The target is a nucleotidyltransferase family protein from Lachnospiraceae, possibly just one domain of it. Its binding site is a largely acidic helical stretch with neighbouring strand and loop residues. Every structure and outcome here is computed by a model, not measured in an experiment.

Target sequence: MQTFANTGIKTEVIDEIISFAKKHDIHCVILFGSRARGDFKRTSDIDIAASGGDFDRFALDVDEETSTLLEFDIVDLDRDMQDALRESIRREGRILFEKVRKFLCVIGKYEGYL

The starting binder is an 81-residue minibinder with two helices: MSAREAELPPEVREEIEKAIRDDEAFILYLQAKIRFLEAQLRNPRFTDEEAVRRARKRIAQAQIFIRHKREDIARLRRALA

Folding the sequences together gives this model.
């Protein structure tokens, strides 16, 4: 079973996010914020961060074409952001999607074998 | 022009030109979306507070994406020069 059980996000919506990530060559998608922590309310935003690919096209598809009335807050890991936000994503982030090959977007530990 | 740019393979030049055309088309789409959302905000029947807030957020986001794509196009055009 998927690791996303305590997020309040329908599996259908998660699958749509992953499909848009693949469509736009996104390398990883990370859930953060209250839904990653588990202290979300029913109306809480879905906070996601993404790296790689065409972030802008990905963000637009997720915001407009997913099967949810919940609002997204979508941030680009590859552009400037406040250090505190980047640290909170590193600390509390849960991976929704990453490319199968050699990329693991949460921990650089695996890249050290290279 | 730089030596690197003067020596672009034809395939790479074509990929860059296509990327520029794709980004230009995306900007036009975003501009049309902004016009649609602005018209929604002017519609007196469009009064739900959350829908209005979402429409404003989407306009602001689309404006950011247009700026990003214009920056990308400028970089791509410099690579062709």
């Amino acid at each position: 079973m998927q690791t996303f059980a305590n997020t309040g996000i329908k599996t259908e919506v998660i699958d749509e996010i992953i499909s848009f990530a693949k469509k736009h060559d996104i390398h990883c998608v990370i859930l953060f914020g209250s839904r990653a922590r588990g202290d979300f309310k029913r109306t809480s935003d879905i906070d996601i961060a993404a790296s790689g690919g065409d972030f802008d096209r990905f963000a637009l598809d997720v915001d407009e074409e997913t099967s949810t009335l919940l609002e997204f807050d979508i941030v680009d890991l590859d552009r400037d952001m406040q250090d505190a936000l980047r640290e909170s994503i590193r600390r509390e982030g849960r991976i929704l999607f990453e490319k199968v090959r050699k990329f693991l977007c949460v921990i650089g530990k695996y890249e050290g074998y290279l | 022009m730089s030596a690197r740019e003067a020596e672009l393979p034809p395939e790479v030049r074509e990929e860059i030109e296509k990327a520029i055309r794709d980004d230009e088309a995306f900007i036009l789409y975003l501009q049309a979306k902004i016009r649609f959302l602005e018209a929604q905000l002017r519609n007196p029947r469009f009064t739900d507070e959350e829908a209005v807030r979402r429409a404003r957020k989407r306009i602001a986001q689309a404006q950011i994406f247009i700026r990003h794509k214009r920056e990308d196009i400028a970089r791509l055009r410099r690579a062709l020069a």

On binder helix 1, D22 and D23 meet target R57, F26 and Y29 cover target L60, and K33 pairs with target E64. Helix 2 sets F65 against target D56 and A59 and makes polar contacts along the site. Each mutant is built on the running best and compared with it, and all changes are to the binder.

Under I16→F, the interface with the target is predicted to become weaker. I16, on helix 1, has no lasting target contact, whereas the phenylalanine lies against target V106, Y110, Y113 and L114, and binder A19 also reaches V106. These residues are outside the main site, so the added hydrophobic contact may reflect a less favourable fit.

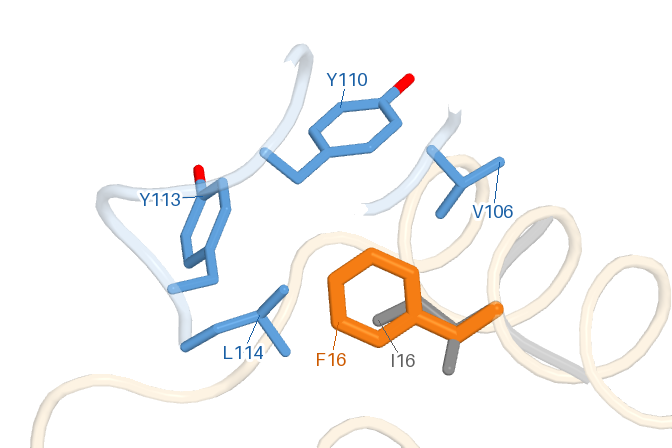
I16→F near target V106, Y110, Y113 and L114, with the old binder laid onto the new pose (old side chain gray, new orange, target blue). Only one of the repeated predictions is pictured each time, with dashes for its possible hydrogen bonds; only those that persist from model to model count as bonds in the text.

With K33→R in place, predicted binding rises. The lysine on helix 1 forms a salt bridge with target E64; arginine keeps it and also rests against that residue. Its broad, flat guanidinium group probably adds surface contact to the charge pairing. This mutant becomes the running best.

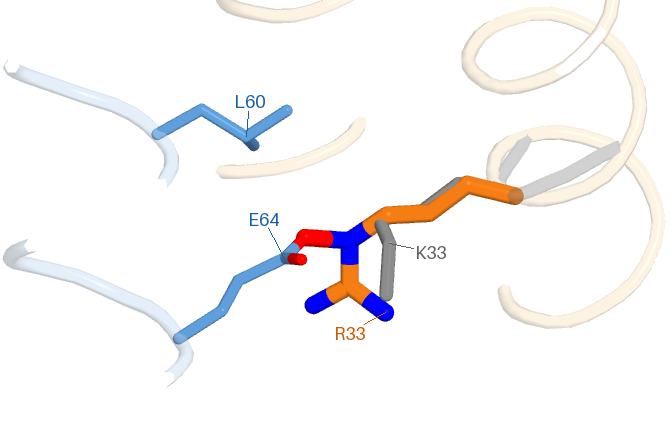
K33→R beside target L60 and E64, with the old binder laid onto the new pose.

F26→M may render the binder, by prediction, far less potent at binding the target. The phenylalanine on helix 1 lies across target D56, R57 and L60, and with methionine the model cannot place the binder reliably. A flexible hydrophobic chain seems a poor substitute for a broad, rigid ring.

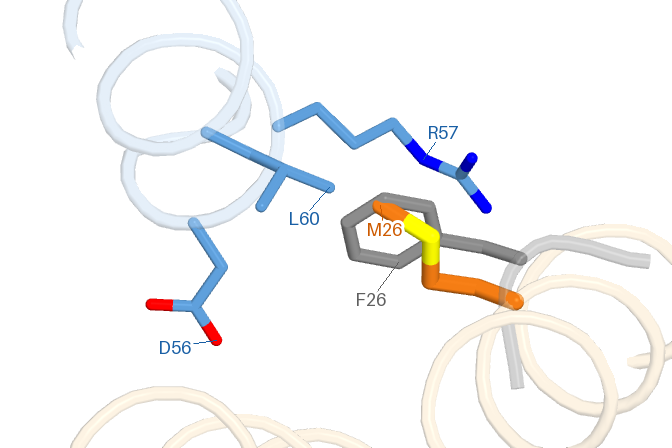
F26→M with target D56, R57 and L60.

Under D22→Q + R33→K, the predicted interface becomes much weaker, and no dependable complex emerges. D22 makes a backbone hydrogen bond with target R57, while R33 holds target E64. Lysine at 33 only restores the starting residue, so suspicion falls on glutamine 22, which removes a negative charge near the target's arginine.

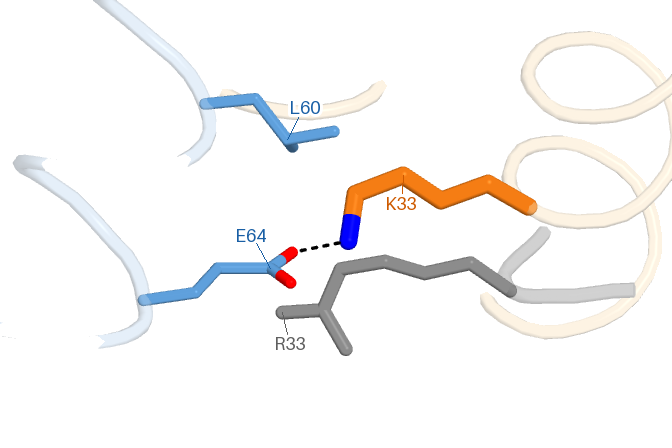
R33→K with target L60 and E64.

With D22→G + H68→Y in place, modelled binding falls sharply, and the binder's position is uncertain. H68, on helix 2, hydrogen-bonds to target D56 and sits against both D56 and target R79. Tyrosine may be too large there, and glycine may loosen helix 1, but the two effects cannot be separated.

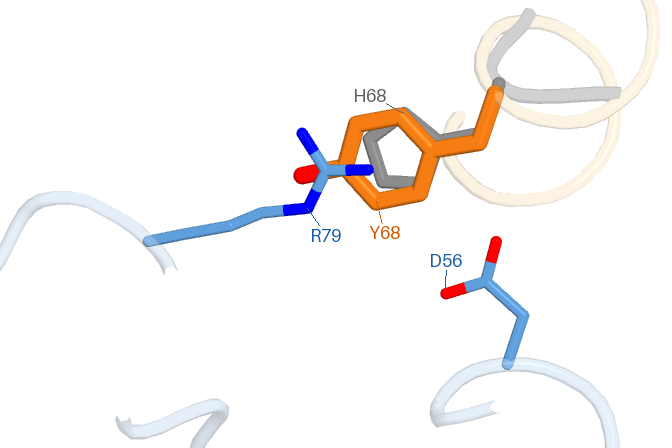
H68→Y, laid onto the earlier design's pose, with target D56 and R79.

H68→Q is expected to leave the binder far less potent than the running best. Again the model finds no reliable arrangement, this time after a single change. Glutamine can form hydrogen bonds too, so the fit against target D56 and R79 probably depends on the histidine ring's size and geometry.

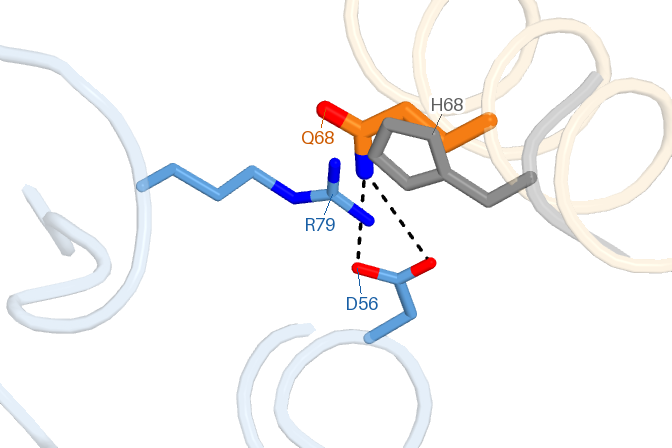
H68→Q with target D56 and R79.

Under P9→A + F26→V, the computed interface becomes far weaker, with no trustworthy placement of the binder. P9 is a loop residue without regular target contact, while valine is too short to span the surface that F26 covers. Given the methionine result, losing the ring is the likelier cause, though the proline change may contribute.

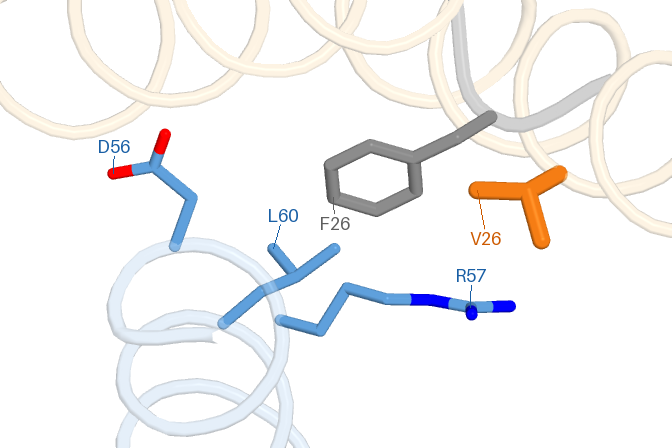
F26→V with target D56, R57 and L60.

With L8→Q + R75→I in place, predicted binding stays about level. Loop position 8 makes no sustained contact as either residue. R75, on helix 2, only grazes target L114, and isoleucine gives up even that, apparently at little cost. The running best is unchanged.

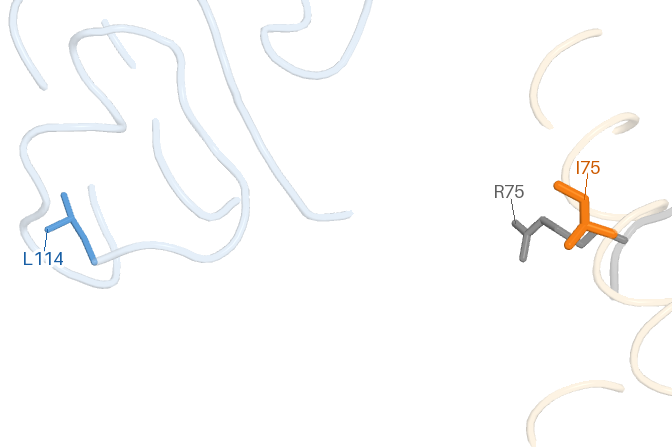
R75→I with target L114.

D22→K + Y29→V may make the binder much less potent, according to the model. Lysine 22 keeps the backbone hydrogen bond and leans on target R57, but brings like charges together. On the same helix, Y29 touches target L60 and hydrogen-bonds to target E64, and valine does neither. Repulsion and lost reach could each explain the drop.

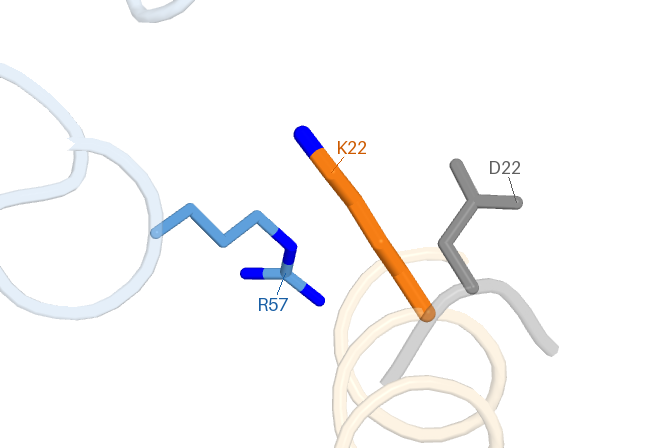
D22→K with target R57.

Under H68→Y + A79→L, the interface is predicted to weaken greatly, and the complex cannot be modelled with confidence. Binder A79, near the end of helix 2, has no persistent target contact. Leucine's effect is not isolated, but displacing histidine from target D56 and R79 would be consistent with both earlier changes at 68.

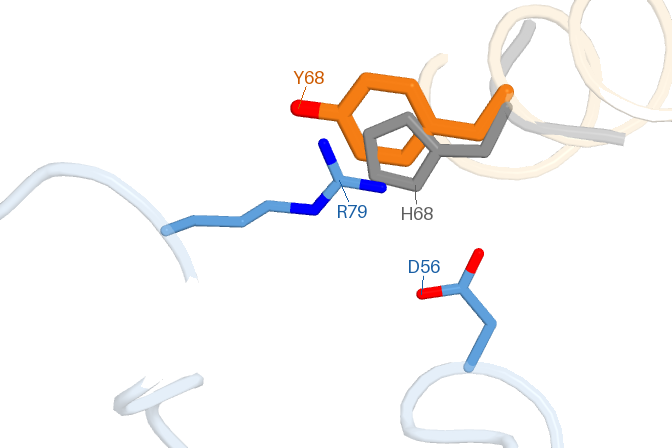
H68→Y, superposed on the earlier design's pose, with target D56 and R79.

With E7→R in place, computed binding holds roughly steady. Neither side chain at this loop position engages the target, which probably explains why a charge reversal matters so little. The change is not kept.

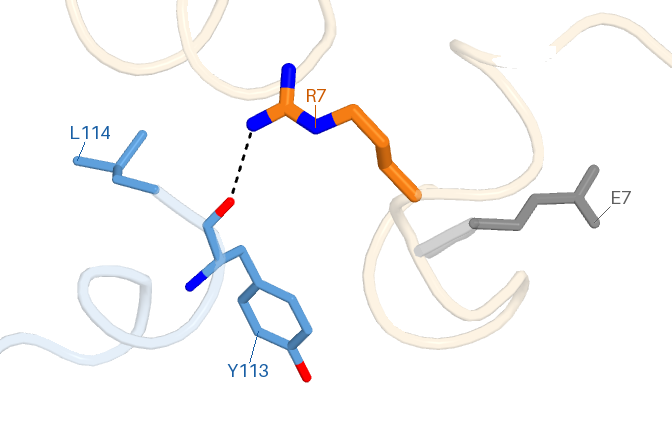
E7→R with target Y113 and L114.

L76→F is predicted to leave the binder about as potent as the running best. This helix 2 position stays clear of the target with either residue. Elsewhere, binder R33 gains a salt bridge to target D63, binder R54 replaces binder K57 in pairing with target E71, and binder R58 loses its hydrogen bond to the D63 backbone. These shifts seem to cancel, and the change is dropped.

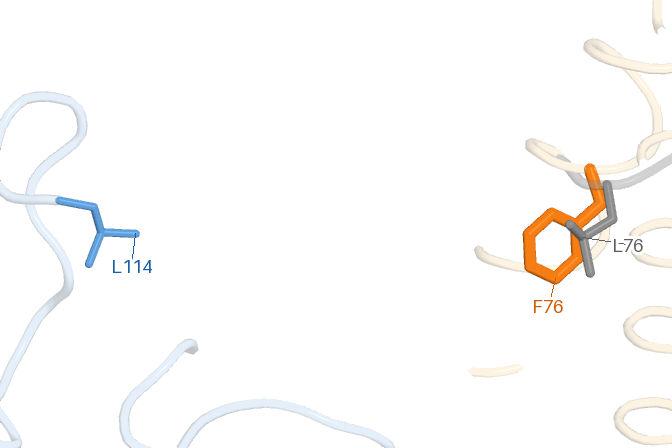
L76→F with target L114.

Under Y29→R + R58→K, the predicted interface becomes much stronger. Arginine 29 preserves tyrosine's contact with target L60 and trades the hydrogen bond to target E64 for salt bridges with both D61 and E64. Its long stem and charged tip plausibly suit a leucine bordered by acids. On helix 2, lysine 58 lacks the arginine's hydrogen bond to the target D63 backbone, but keeps the D63 salt bridge and adds one to target E71.

Neighbouring contacts shift too. Binder R33 reaches target D63, and binder R54 pairs with target D45 and rests on E71. Binder R53 and K57 release E71, and binder E50 no longer sits unfavourably close to it. Neither change can take the credit alone, and both pass into the new running best.

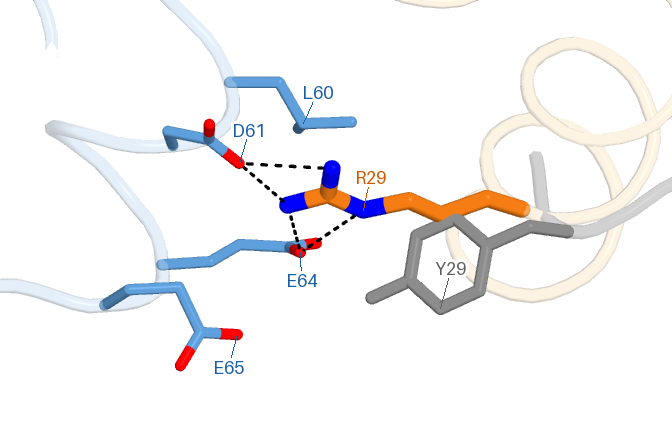
Y29→R with target L60, D61, E64 and E65.

With K69→L in place, modelled binding falls steeply, and the binder has no well-defined position. This helix 2 lysine forms a salt bridge with target D54, although it also lies near the positive target R57. Leucine removes both attraction and repulsion, and the result suggests that the attraction matters more.

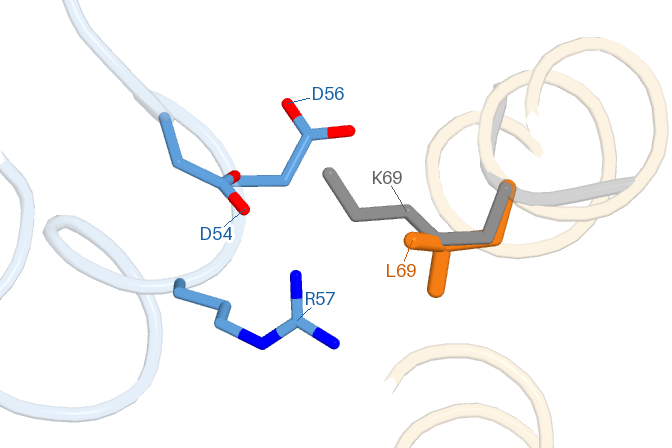
K69→L, laid onto the earlier design's pose, with target D54, D56 and R57.

R29→N may render the binder far less potent in the prediction. Asparagine loses the contact with target L60 and the salt bridges to target D61 and E64, and binder L30 also leaves L60. Like valine, it appears too short for a gap that tyrosine and arginine both cross.

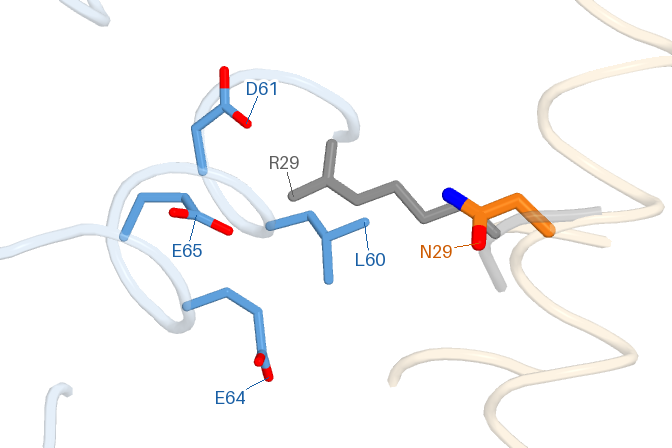
R29→N with target L60, D61, E64 and E65.

Under L8→I + R33→A, the interface is expected to become much weaker. Position 8 remains away from the target. R33 lies against target L60 and E64 and pairs with target D63 and E64, whereas alanine merely brushes E64. That loss of length and charge is the probable cause, although it is not tested alone.

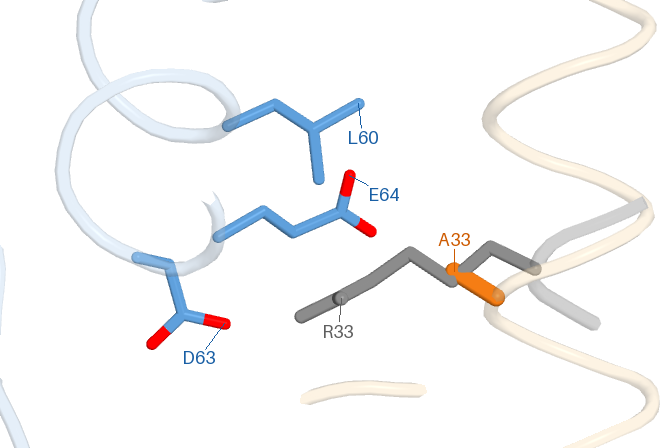
R33→A with target L60, D63 and E64.

With E15→W + R75→N in place, predicted binding is essentially level. Neither position 15 on helix 1 nor position 75 on helix 2 holds a contact with the target, before or after. Even a large tryptophan seems to add nothing without a partner, and neither change is kept.

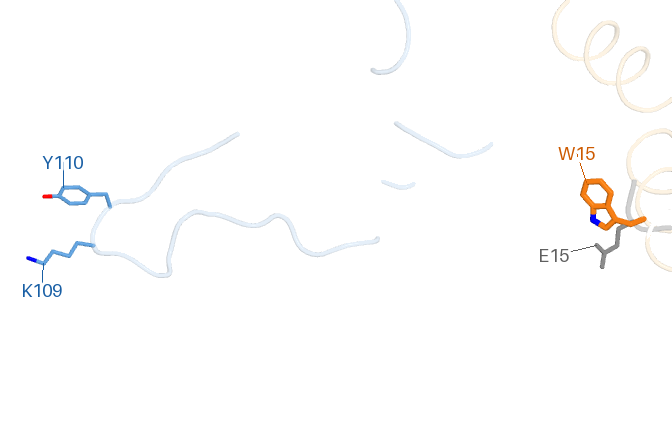
E15→W with target K109 and Y110.

R75→G leaves the binder, as modelled, about as potent as the running best. Neither residue engages the target. Glycine can destabilize a helix, but this close to the end of helix 2 it has no evident effect on the predicted interface.

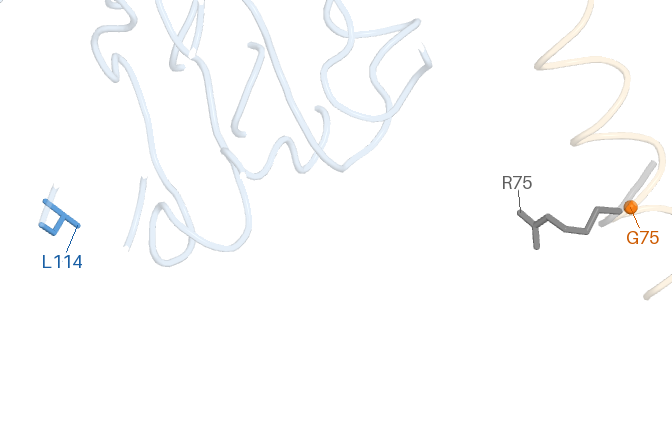
R75→G with target L114.

The best design overall carries Y29→R + K33→R + R58→K. It is predicted to bind far better than the start, with a confidently modelled interface.

Final sequence: MSAREAELPPEVREEIEKAIRDDEAFILRLQARIRFLEAQLRNPRFTDEEAVRRARKKIAQAQIFIRHKREDIARLRRALA

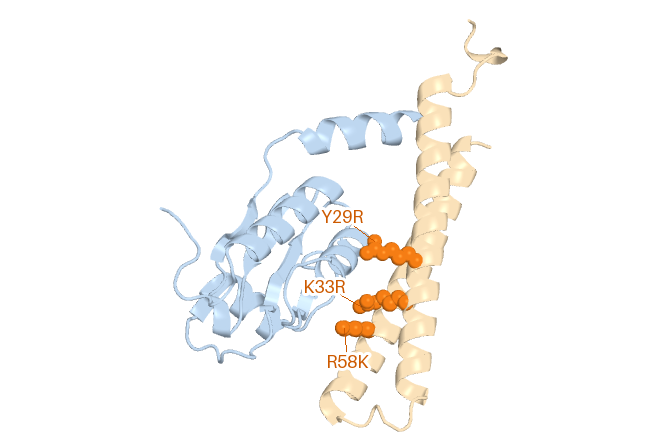
The whole final complex, with the target pale blue, the binder pale orange and the side chains that differ from the start as orange spheres.

For this target, the predictions favor a hydrophobic centre surrounded by long, positive side chains. On binder helix 1, phenylalanine at 26 covers target D56, R57 and L60, with L30 alongside. Arginines at 29 and 33 reach over target L60 to the acids D61, D63 and E64. Binder D22 and D23 face the positive target R57 and are best left acidic, though 22 is changed only in pairs and 23 is untested.

On helix 2, the predictions favor histidine at 68 against target D56 and R79, and lysine at 69 opposite target D54. Binder R54, K57 and K58 meet the target acids D45, D63, E71 and D73, and binder F65 covers target F55, D56 and A59, though none of these four is tested alone. The changes to avoid are replacing the rings at 26 and 68, shortening 29 or 33, removing the charge at 69, and putting phenylalanine at 16. Changes at outlying positions such as 7, 15, 75 and 76 offer little predicted gain.